The starting design was an antibody Fv set against a patch of strands and loops on a DUF2190 domain-containing protein. Every structure and effect described here was predicted, with no measurement involved.

Target: MLTNKRILVANYVAATAIASHQLVAYGDADDQIKTGTGTAGEKLLGASTDATAAIGERADVVLLGPTPVMYGGVVTRGDRIKADAQGRAVAAAEGDVSVGEALISGAVGDIGSVFIGR

Starting design: VH: QVQLQQSGPRLVRPSQTLSLTCAISGDSVTKPFAAWSWIRQSPSRGLEWLGRTFYYDQWTDDYAVSVKSRITVNPDTSRNQFTLQLNSVTPEDTALYYCARTGHDEYRIRHYFAYWGQGTLVTVSS VL: QSALTQPASVSGSPGQSITISCTGTSSDVGGLRFLSWYQQHPDKAPKVLLYEVSKRPSGVSSRFSGSKSGNTASLTISGLQAEDQADYHCSSVLKNNEEVFGGGTKLTVL

A model of the two together, with the target as the first chain:
Amino acid sequence: MLTNKRILVANYVAATAIASHQLVAYGDADDQIKTGTGTAGEKLLGASTDATAAIGERADVVLLGPTPVMYGGVVTRGDRIKADAQGRAVAAAEGDVSVGEALISGAVGDIGSVFIGR
Amino acid sequence: QVQLQQSGPRLVRPSQTLSLTCAISGDSVTKPFAAWSWIRQSPSRGLEWLGRTFYYDQWTDDYAVSVKSRITVNPDTSRNQFTLQLNSVTPEDTALYYCARTGHDEYRIRHYFAYWGQGTLVTVSS
Amino acid sequence: QSALTQPASVSGSPGQSITISCTGTSSDVGGLRFLSWYQQHPDKAPKVLLYEVSKRPSGVSSRFSGSKSGNTASLTISGLQAEDQADYHCSSVLKNNEEVFGGGTKLTVL
């Protein structure tokens, strides 16, 4: 059973610069991440925290639980979430691989809330 | 009080780049979630949004599809201003150009244009 | 054609109430949640009257009010005054992140 306070966070090596509250994908090597890009079939790992990381530094990633994420477009509460080209949360279409579910509605430039967890 | 003061040329020749500047007073161009926008107005197309930039830990840009290949909106933190660059202009780019800033709050852009510059009429002709 | 449609003109007499409509013409307008209204006098920049359908910024007269029903937002001006003669524009955010304006409505005060 899930609780409303459970968040799993781990850190990874940044293969790209990681900004706060972005969706992140697996990098090309084990233990690496990169900013999500919304490319078809992209496998998202989770979301960065309020901390940033330069290339080669370690970044914290929320793997499970509710976390702030910047929205990249109109998002309705309950939408499945994927990344846009800038690592922002957008509504996933049917058939898209998603990373979680929007907990609040919003629009481009909002710091929204996404439950990370497939 | 936030004020926006525009400057730039009023005549540009076809195929050249249109450059306009919007100087900001009363707030910082890096104000989080305040989106700095360019909007133009012509008799044939009315008000037309061109693009925006805003800051939160990094700069984020969004541009209208109709001009996306030709437009850049650039913030300048050292001068507290932002600029419009529109490449390869034609006479159809003749319009009254406005800069504007949206509302904002601690966590989001408020999607309305709260502050407007005075307008710059730009004519594109030989 | 704009994703937002407004009547080209409306008119009213001093003291009356008038309503200007703004109708979304496609699903891209997101139910008009971010609909805003602007007043523009000749040779002046637009000035915001309302945002998020019905919210009024500080300094805007309570004579201006907004509502929506379905895909149509409405601006109502009560107690019409001569200085209300202007162009009125609606605007919203599209699902593709573009901002869009309606074609504008010229209000004539008779």

With each chain numbered sequentially, the site centred on target residues Ala107 to Ile111. CDR-H3 ran along this stretch: heavy-chain Tyr107 paired backbone to backbone with target Ile111, heavy-chain Arg108 formed a salt bridge with target Asp110, and heavy-chain His111 hydrogen-bonded to the backbone of target Val108. Heavy-chain Phe33, Phe54 and Tyr56 gathered around target Met70, while light-chain Asn97 reached the backbone of target Gly72.

Each trial was built on, and compared with, the best design so far, called the reference.

## Trial 1: light-chain 93

Isoleucine went in place of light-chain Val93, a CDR-L3 residue that grazed target Val108. The model expected binding to rise sharply, and this became the reference.

Isoleucine still only grazed that valine, but contacts shifted elsewhere. Heavy-chain Ile109 gained a backbone hydrogen bond to target Asp110, and heavy-chain Phe54 and Tyr107 reached target Val108 and Leu2, respectively. Heavy-chain Phe33 and Phe54 left target Met70, and heavy-chain Asp62 lost its salt bridge to target Arg88. The larger side chain probably helped by reseating neighbouring loops.

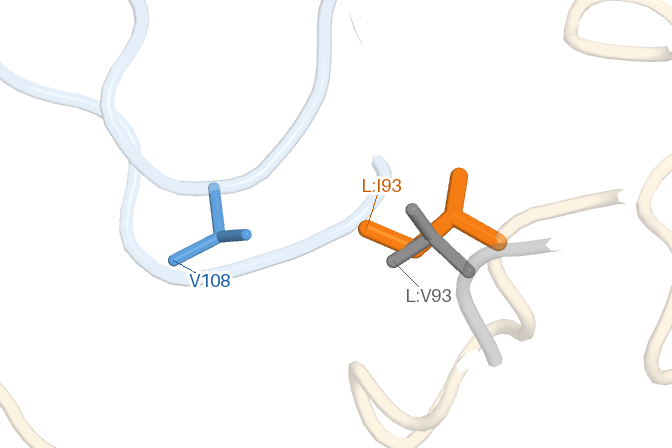
Isoleucine (orange) in place of light-chain Val93 (gray), with target Val108 (blue). Each close-up shows one of several predicted models, with close polar atoms joined by dashes; the text counts only contacts that most of the models share.

## Trial 2: heavy-chain 56

The edit put phenylalanine in place of heavy-chain Tyr56, which lay against target Met70 and Ile111 from CDR-H2. With it present, the predicted hold was about the same, and the reference stood. Both contacts survived, suggesting that the hydroxyl added little.

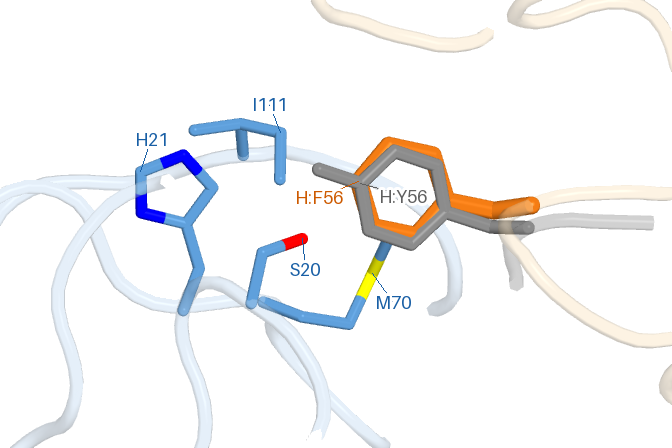
Phenylalanine in place of heavy-chain Tyr56, with target Ser20, His21, Met70 and Ile111.

## Trial 3: light-chain 35

Valine was tried in place of light-chain Leu35, a CDR-L1 residue without lasting target contact. The variant was predicted to lower affinity and was dropped. Valine also stayed off the target, but heavy-chain Phe54 lost target Val108 and heavy-chain His111 lost target Ala107, perhaps through altered packing inside the antibody.

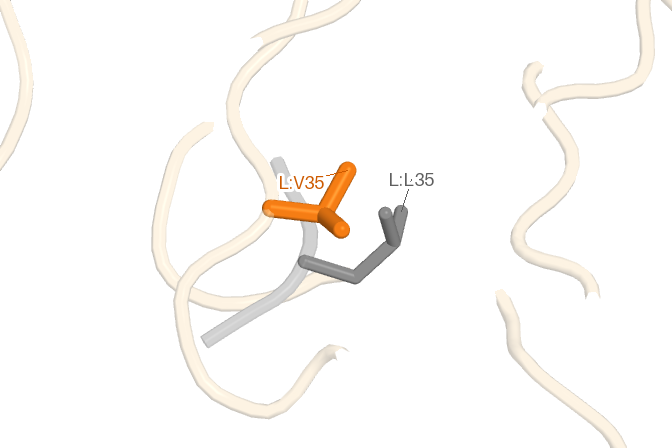
Valine in place of light-chain Leu35.

## Trial 4: heavy-chain 33, 56, 108 and 111

The heavy chain took tyrosine in place of Phe33, alanine in place of both Tyr56 and Arg108, and methionine in place of His111. On the target, the first two had touched Ile111, with the tyrosine also on Met70; the arginine had met Asp110, and the histidine Ala107 and Val108.

The model expected binding to fall steeply, and the set was discarded. The antibody could no longer be placed reliably. Disturbing so much of the interface probably explained this, though no single edit could be blamed.

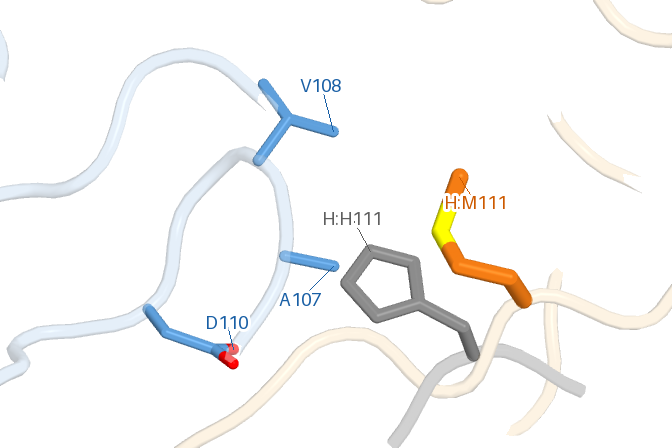
Methionine in place of heavy-chain His111, with target Ala107, Val108 and Asp110.

## Trial 5: heavy-chain 57

Asparagine went in place of heavy-chain Asp57 in CDR-H2, which touched target Ala19 and hydrogen-bonded to the backbone of target Ser20. With this edit the modelled grip held, leaving the reference unchanged. Asparagine kept the alanine contact without the hydrogen bond, so neither that bond nor the charge seemed important.

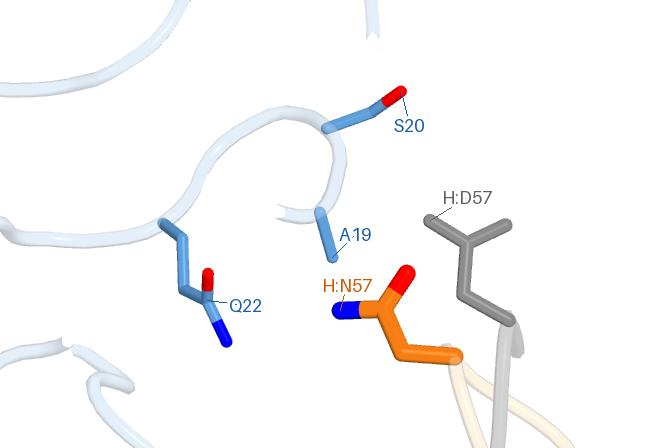
Asparagine in place of heavy-chain Asp57, with target Ala19, Ser20 and Gln22.

## Trial 6: heavy-chain 52 and 108, light-chain 33 and 97

The heavy chain received glutamate in place of Arg52, which skimmed target Val108, and serine in place of Arg108, which rested on target Asp110. The light chain received threonine in place of Arg33, which touched target Ser105, and aspartate in place of Asn97, the partner of target Gly72 and Val108.

The variant was computed to be strongly affinity-lowering and was not kept. No trustworthy binding arrangement emerged. Removing three arginines while adding two acids may have suited a site containing target Asp110 poorly.

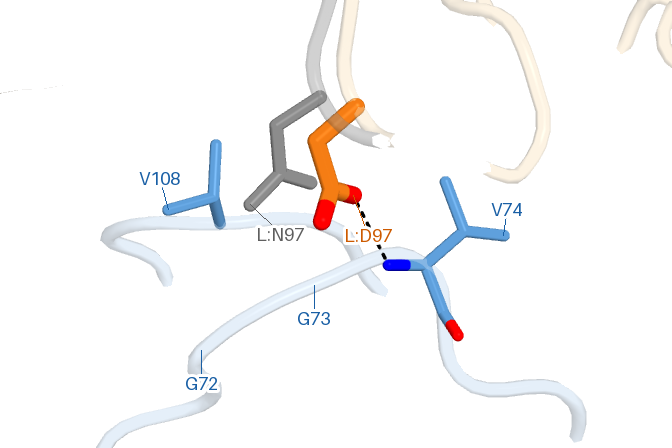
Aspartate in place of light-chain Asn97, with target Gly72, Gly73, Val74 and Val108.

## Trial 7: light-chain 29

Glycine was put in place of light-chain Val29, which had no persistent contact with the target. The model expected a large fall in binding, and valine stayed.

Glycine made no contact either, but light-chain Arg33 left target Ser105, and heavy-chain Phe54 traded target Val108 for Met70. The valine probably braced CDR-L1 from within, as a flexible glycine could not.

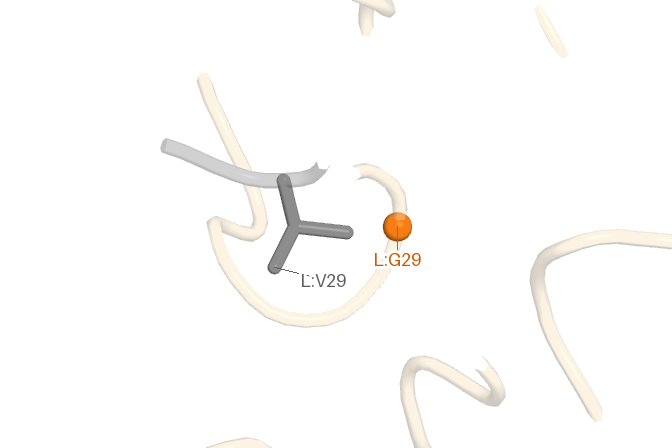
Glycine in place of light-chain Val29.

## Trial 8: light-chain 95

Arginine went in place of light-chain Lys95, which brushed target Val74 from CDR-L3. The predicted hold neither tightened nor loosened appreciably, and the reference remained. Arginine made the same glancing contact, as seemed reasonable for another long, positive side chain at the rim.

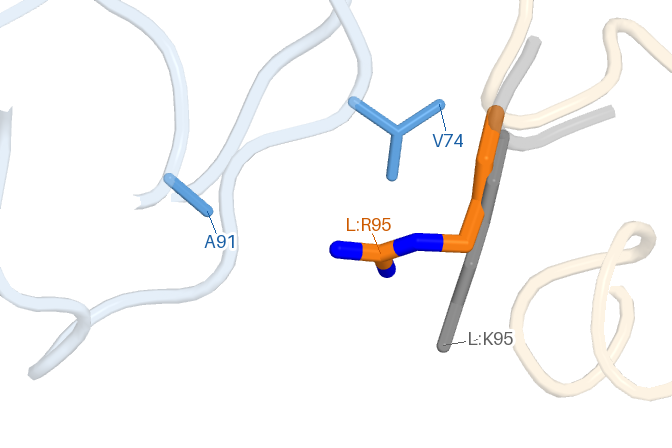
Arginine in place of light-chain Lys95, with target Val74 and Ala91.

## Trial 9: heavy-chain 32 and 56, light-chain 33 and 35

The heavy chain took leucine in place of Pro32 and phenylalanine in place of Tyr56; the light chain took leucine in place of Arg33 and valine in place of Leu35. Only the tyrosine, on target Met70 and Ile111, and the arginine, on target Ser105, had made steady contacts. The variant was predicted to enhance affinity, and all four edits entered the reference.

Phenylalanine kept the ring's contacts and light-chain Leu33 settled against target Thr76, while heavy-chain His111 lost target Ala107. Alone, the phenylalanine had been neutral and the valine unfavourable, so the gain may have come from either new leucine or from the combination.

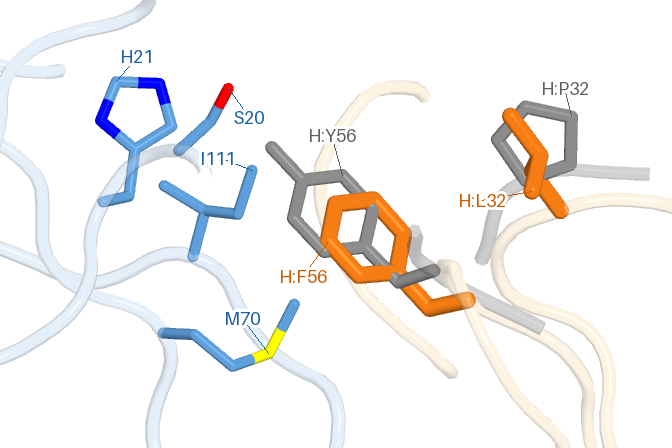
Phenylalanine in place of heavy-chain Tyr56 and leucine in place of heavy-chain Pro32, with target Ser20, His21, Met70 and Ile111.

## Trial 10: heavy-chain 58 and 109, light-chain 33 and 93

Glycine went in place of heavy-chain Gln58, by then off the target, and alanine in place of heavy-chain Ile109, which covered target Gly109 and bonded to target Asp110. Isoleucine went in place of light-chain Leu33, on target Thr76, and valine in place of light-chain Ile93, now on target Ala107. The model expected binding to drop markedly, and none was retained.

Alanine scarcely reached target Asp110, and heavy-chain His111 lost its hydrogen bond to target Val108. Light-chain Val93 met target Val74, while light-chain Ile33 made only faint contacts. CDR-H3 appeared to have loosened, although the set also reversed the favourable edit of trial 1.

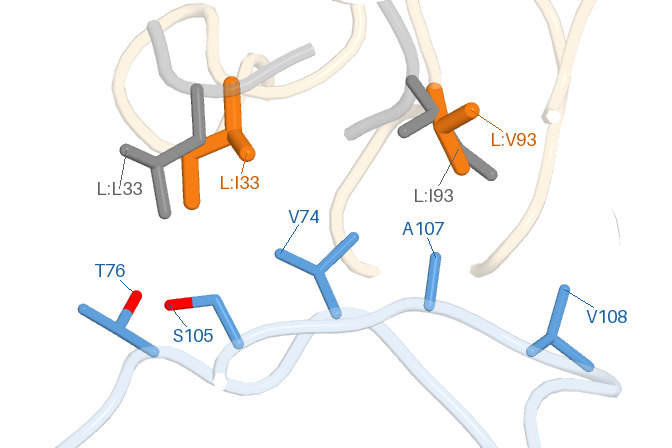
Valine in place of light-chain Ile93 and isoleucine in place of light-chain Leu33, with target Val74, Thr76, Ser105, Ala107 and Val108.

## Trial 11: light-chain 94

Methionine was tried in place of light-chain Leu94, which just reached target Val74. With methionine present, the computed hold stayed level, and leucine was retained. The contact remained marginal, probably too slight for the swap to matter.

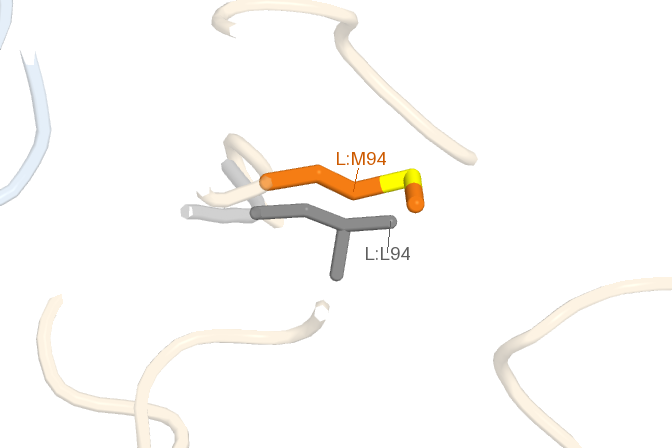
Methionine in place of light-chain Leu94.

## Trial 12: light-chain 99

Glutamine went in place of light-chain Glu99, a CDR-L3 residue with no regular target partner. The variant was modelled as affinity-enhancing and became the reference. Glutamine found no partner either, but heavy-chain Tyr107 came to rest against target Ile111. Removing a negative charge may have eased the approach to the target or adjusted nearby loops.

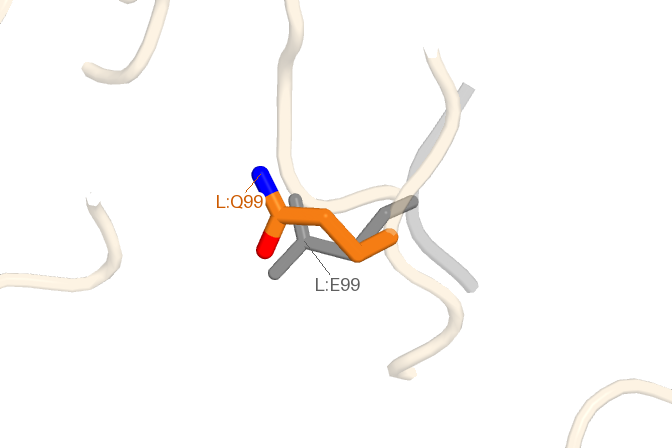
Glutamine in place of light-chain Glu99.

## Trial 13: heavy-chain 108

The edit put glycine in place of heavy-chain Arg108, which lay along target Asp110 and hydrogen-bonded to the backbone of target Ser105. The model expected binding to fall, so arginine stayed.

Glycine merely skimmed target Gly109 to Ile111, and heavy-chain Tyr107 lost its packing against target Ile111. Heavy-chain Arg110 formed a salt bridge with target Asp110, apparently too little to replace the original arginine's reach and bulk.

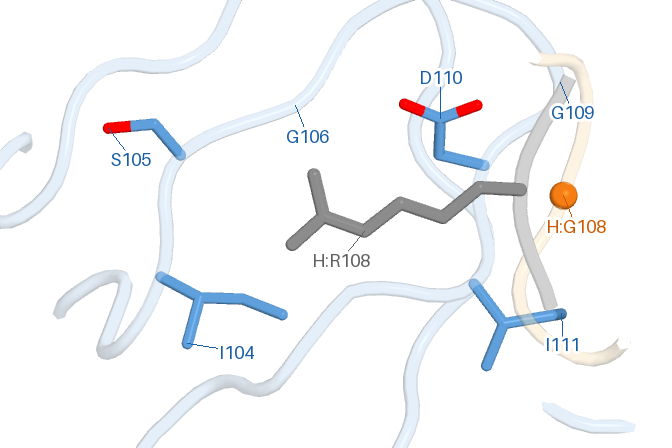
Glycine in place of heavy-chain Arg108, with target Ser105, Gly109, Asp110 and Ile111.

## Trial 14: heavy-chain 104

Glycine went in place of heavy-chain His104, a CDR-H3 residue that did not steadily engage the target. With glycine there, the predicted hold tightened, and the edit was carried forward. The contacts did not explain the gain; possibly the loop adopted its bound shape more easily.

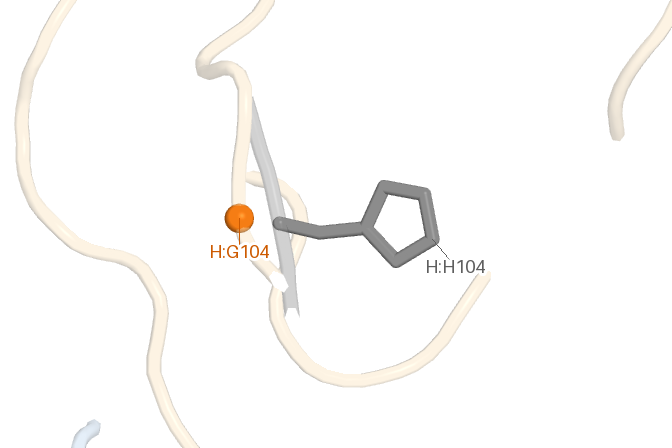
Glycine in place of heavy-chain His104.

## Trial 15: light-chain 97

Aspartate was tried alone in place of light-chain Asn97, which hydrogen-bonded to the backbone of target Gly72 and leaned on target Val108. The variant was predicted to lower affinity and was set aside.

The valine contact persisted but the hydrogen bond vanished, probably because aspartate lacks the amide that can donate to a backbone carbonyl. Heavy-chain Tyr107 also lost its packing against target Ile111 and picked up target Met1.

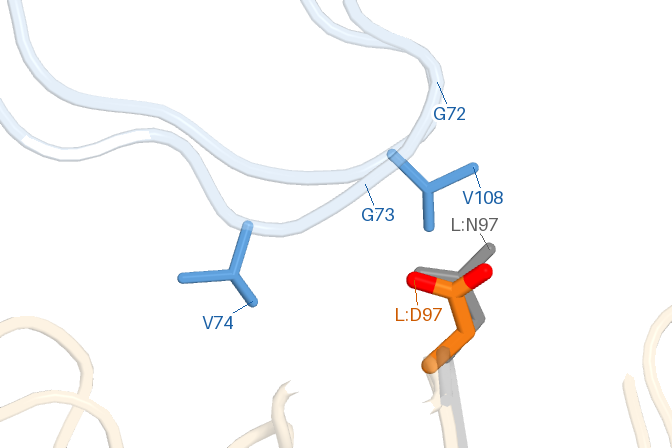
Aspartate in place of light-chain Asn97, with target Gly72, Gly73, Val74 and Val108.

## Trial 16: light-chain 33

Isoleucine went in place of light-chain Leu33, by now only brushing target Thr76 and Ser105. The model expected binding to hold, and the reference stood. Isoleucine grazed both residues and target Val75, suggesting a fit too loose to distinguish the isomers.

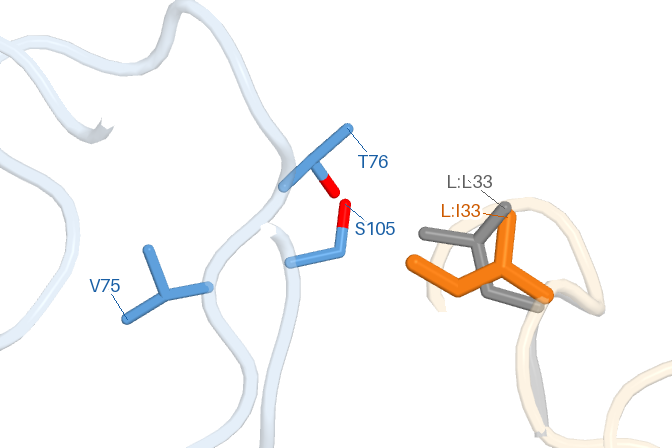
Isoleucine in place of light-chain Leu33, with target Val75, Thr76 and Ser105.

## Trial 17: light-chain 94

Phenylalanine went in place of light-chain Leu94, still at the fringe of target Val74. With the ring present, the predicted grip was much the same, and the edit was not adopted. Like methionine, it made no closer contact, so hydrophobic bulk seemed to buy little here.

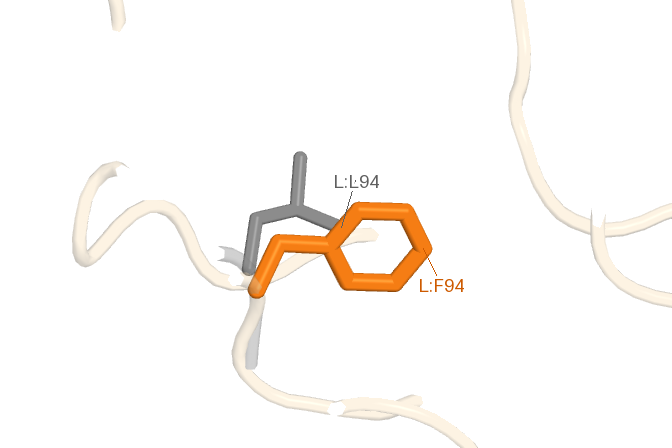
Phenylalanine in place of light-chain Leu94.

## The resulting design

The best design came from trial 14 and was predicted to bind far better than the start. It carried heavy-chain Leu32, Phe56 and Gly104, with light-chain Leu33, Val35, Ile93 and Gln99.

Final design: VH: QVQLQQSGPRLVRPSQTLSLTCAISGDSVTKLFAAWSWIRQSPSRGLEWLGRTFYFDQWTDDYAVSVKSRITVNPDTSRNQFTLQLNSVTPEDTALYYCARTGGDEYRIRHYFAYWGQGTLVTVSS VL: QSALTQPASVSGSPGQSITISCTGTSSDVGGLLFVSWYQQHPDKAPKVLLYEVSKRPSGVSSRFSGSKSGNTASLTISGLQAEDQADYHCSSILKNNEQVFGGGTKLTVL

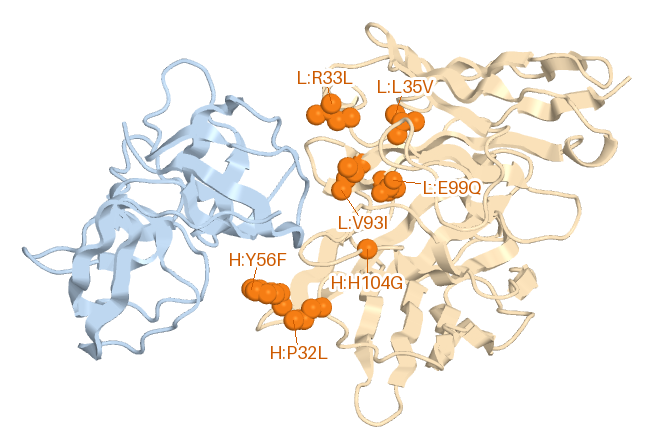
The final complex, with the target pale blue, the binder pale orange and side chains that differ from the start as orange spheres.

The predictions favoured a binder that kept CDR-H3 hydrogen-bonded along target Val108 to Ile111, through heavy-chain Tyr107, Arg108, Ile109 and His111. Single edits supported a long, positive side chain at heavy-chain 108, facing target Asp110, and a neutral hydrogen-bond donor at light-chain 97, facing target Gly72. Aromatic rings at heavy-chain 33, 54 and 56 covered target Met70, Gly109 and Ile111, with no hydroxyl needed at heavy-chain 56, and light-chain Phe34 covered target Val74 and Gly106.

Around that core, the model preferred isoleucine at light-chain 93, neutral glutamine at light-chain 99 and glycine at heavy-chain 104, while conservative swaps at the rim changed little. It disfavoured acids at light-chain 97 and 99, glycine at light-chain 29 or heavy-chain 108, valine at light-chain 35 on its own, and combinations that trimmed the contacting side chains of CDR-H3.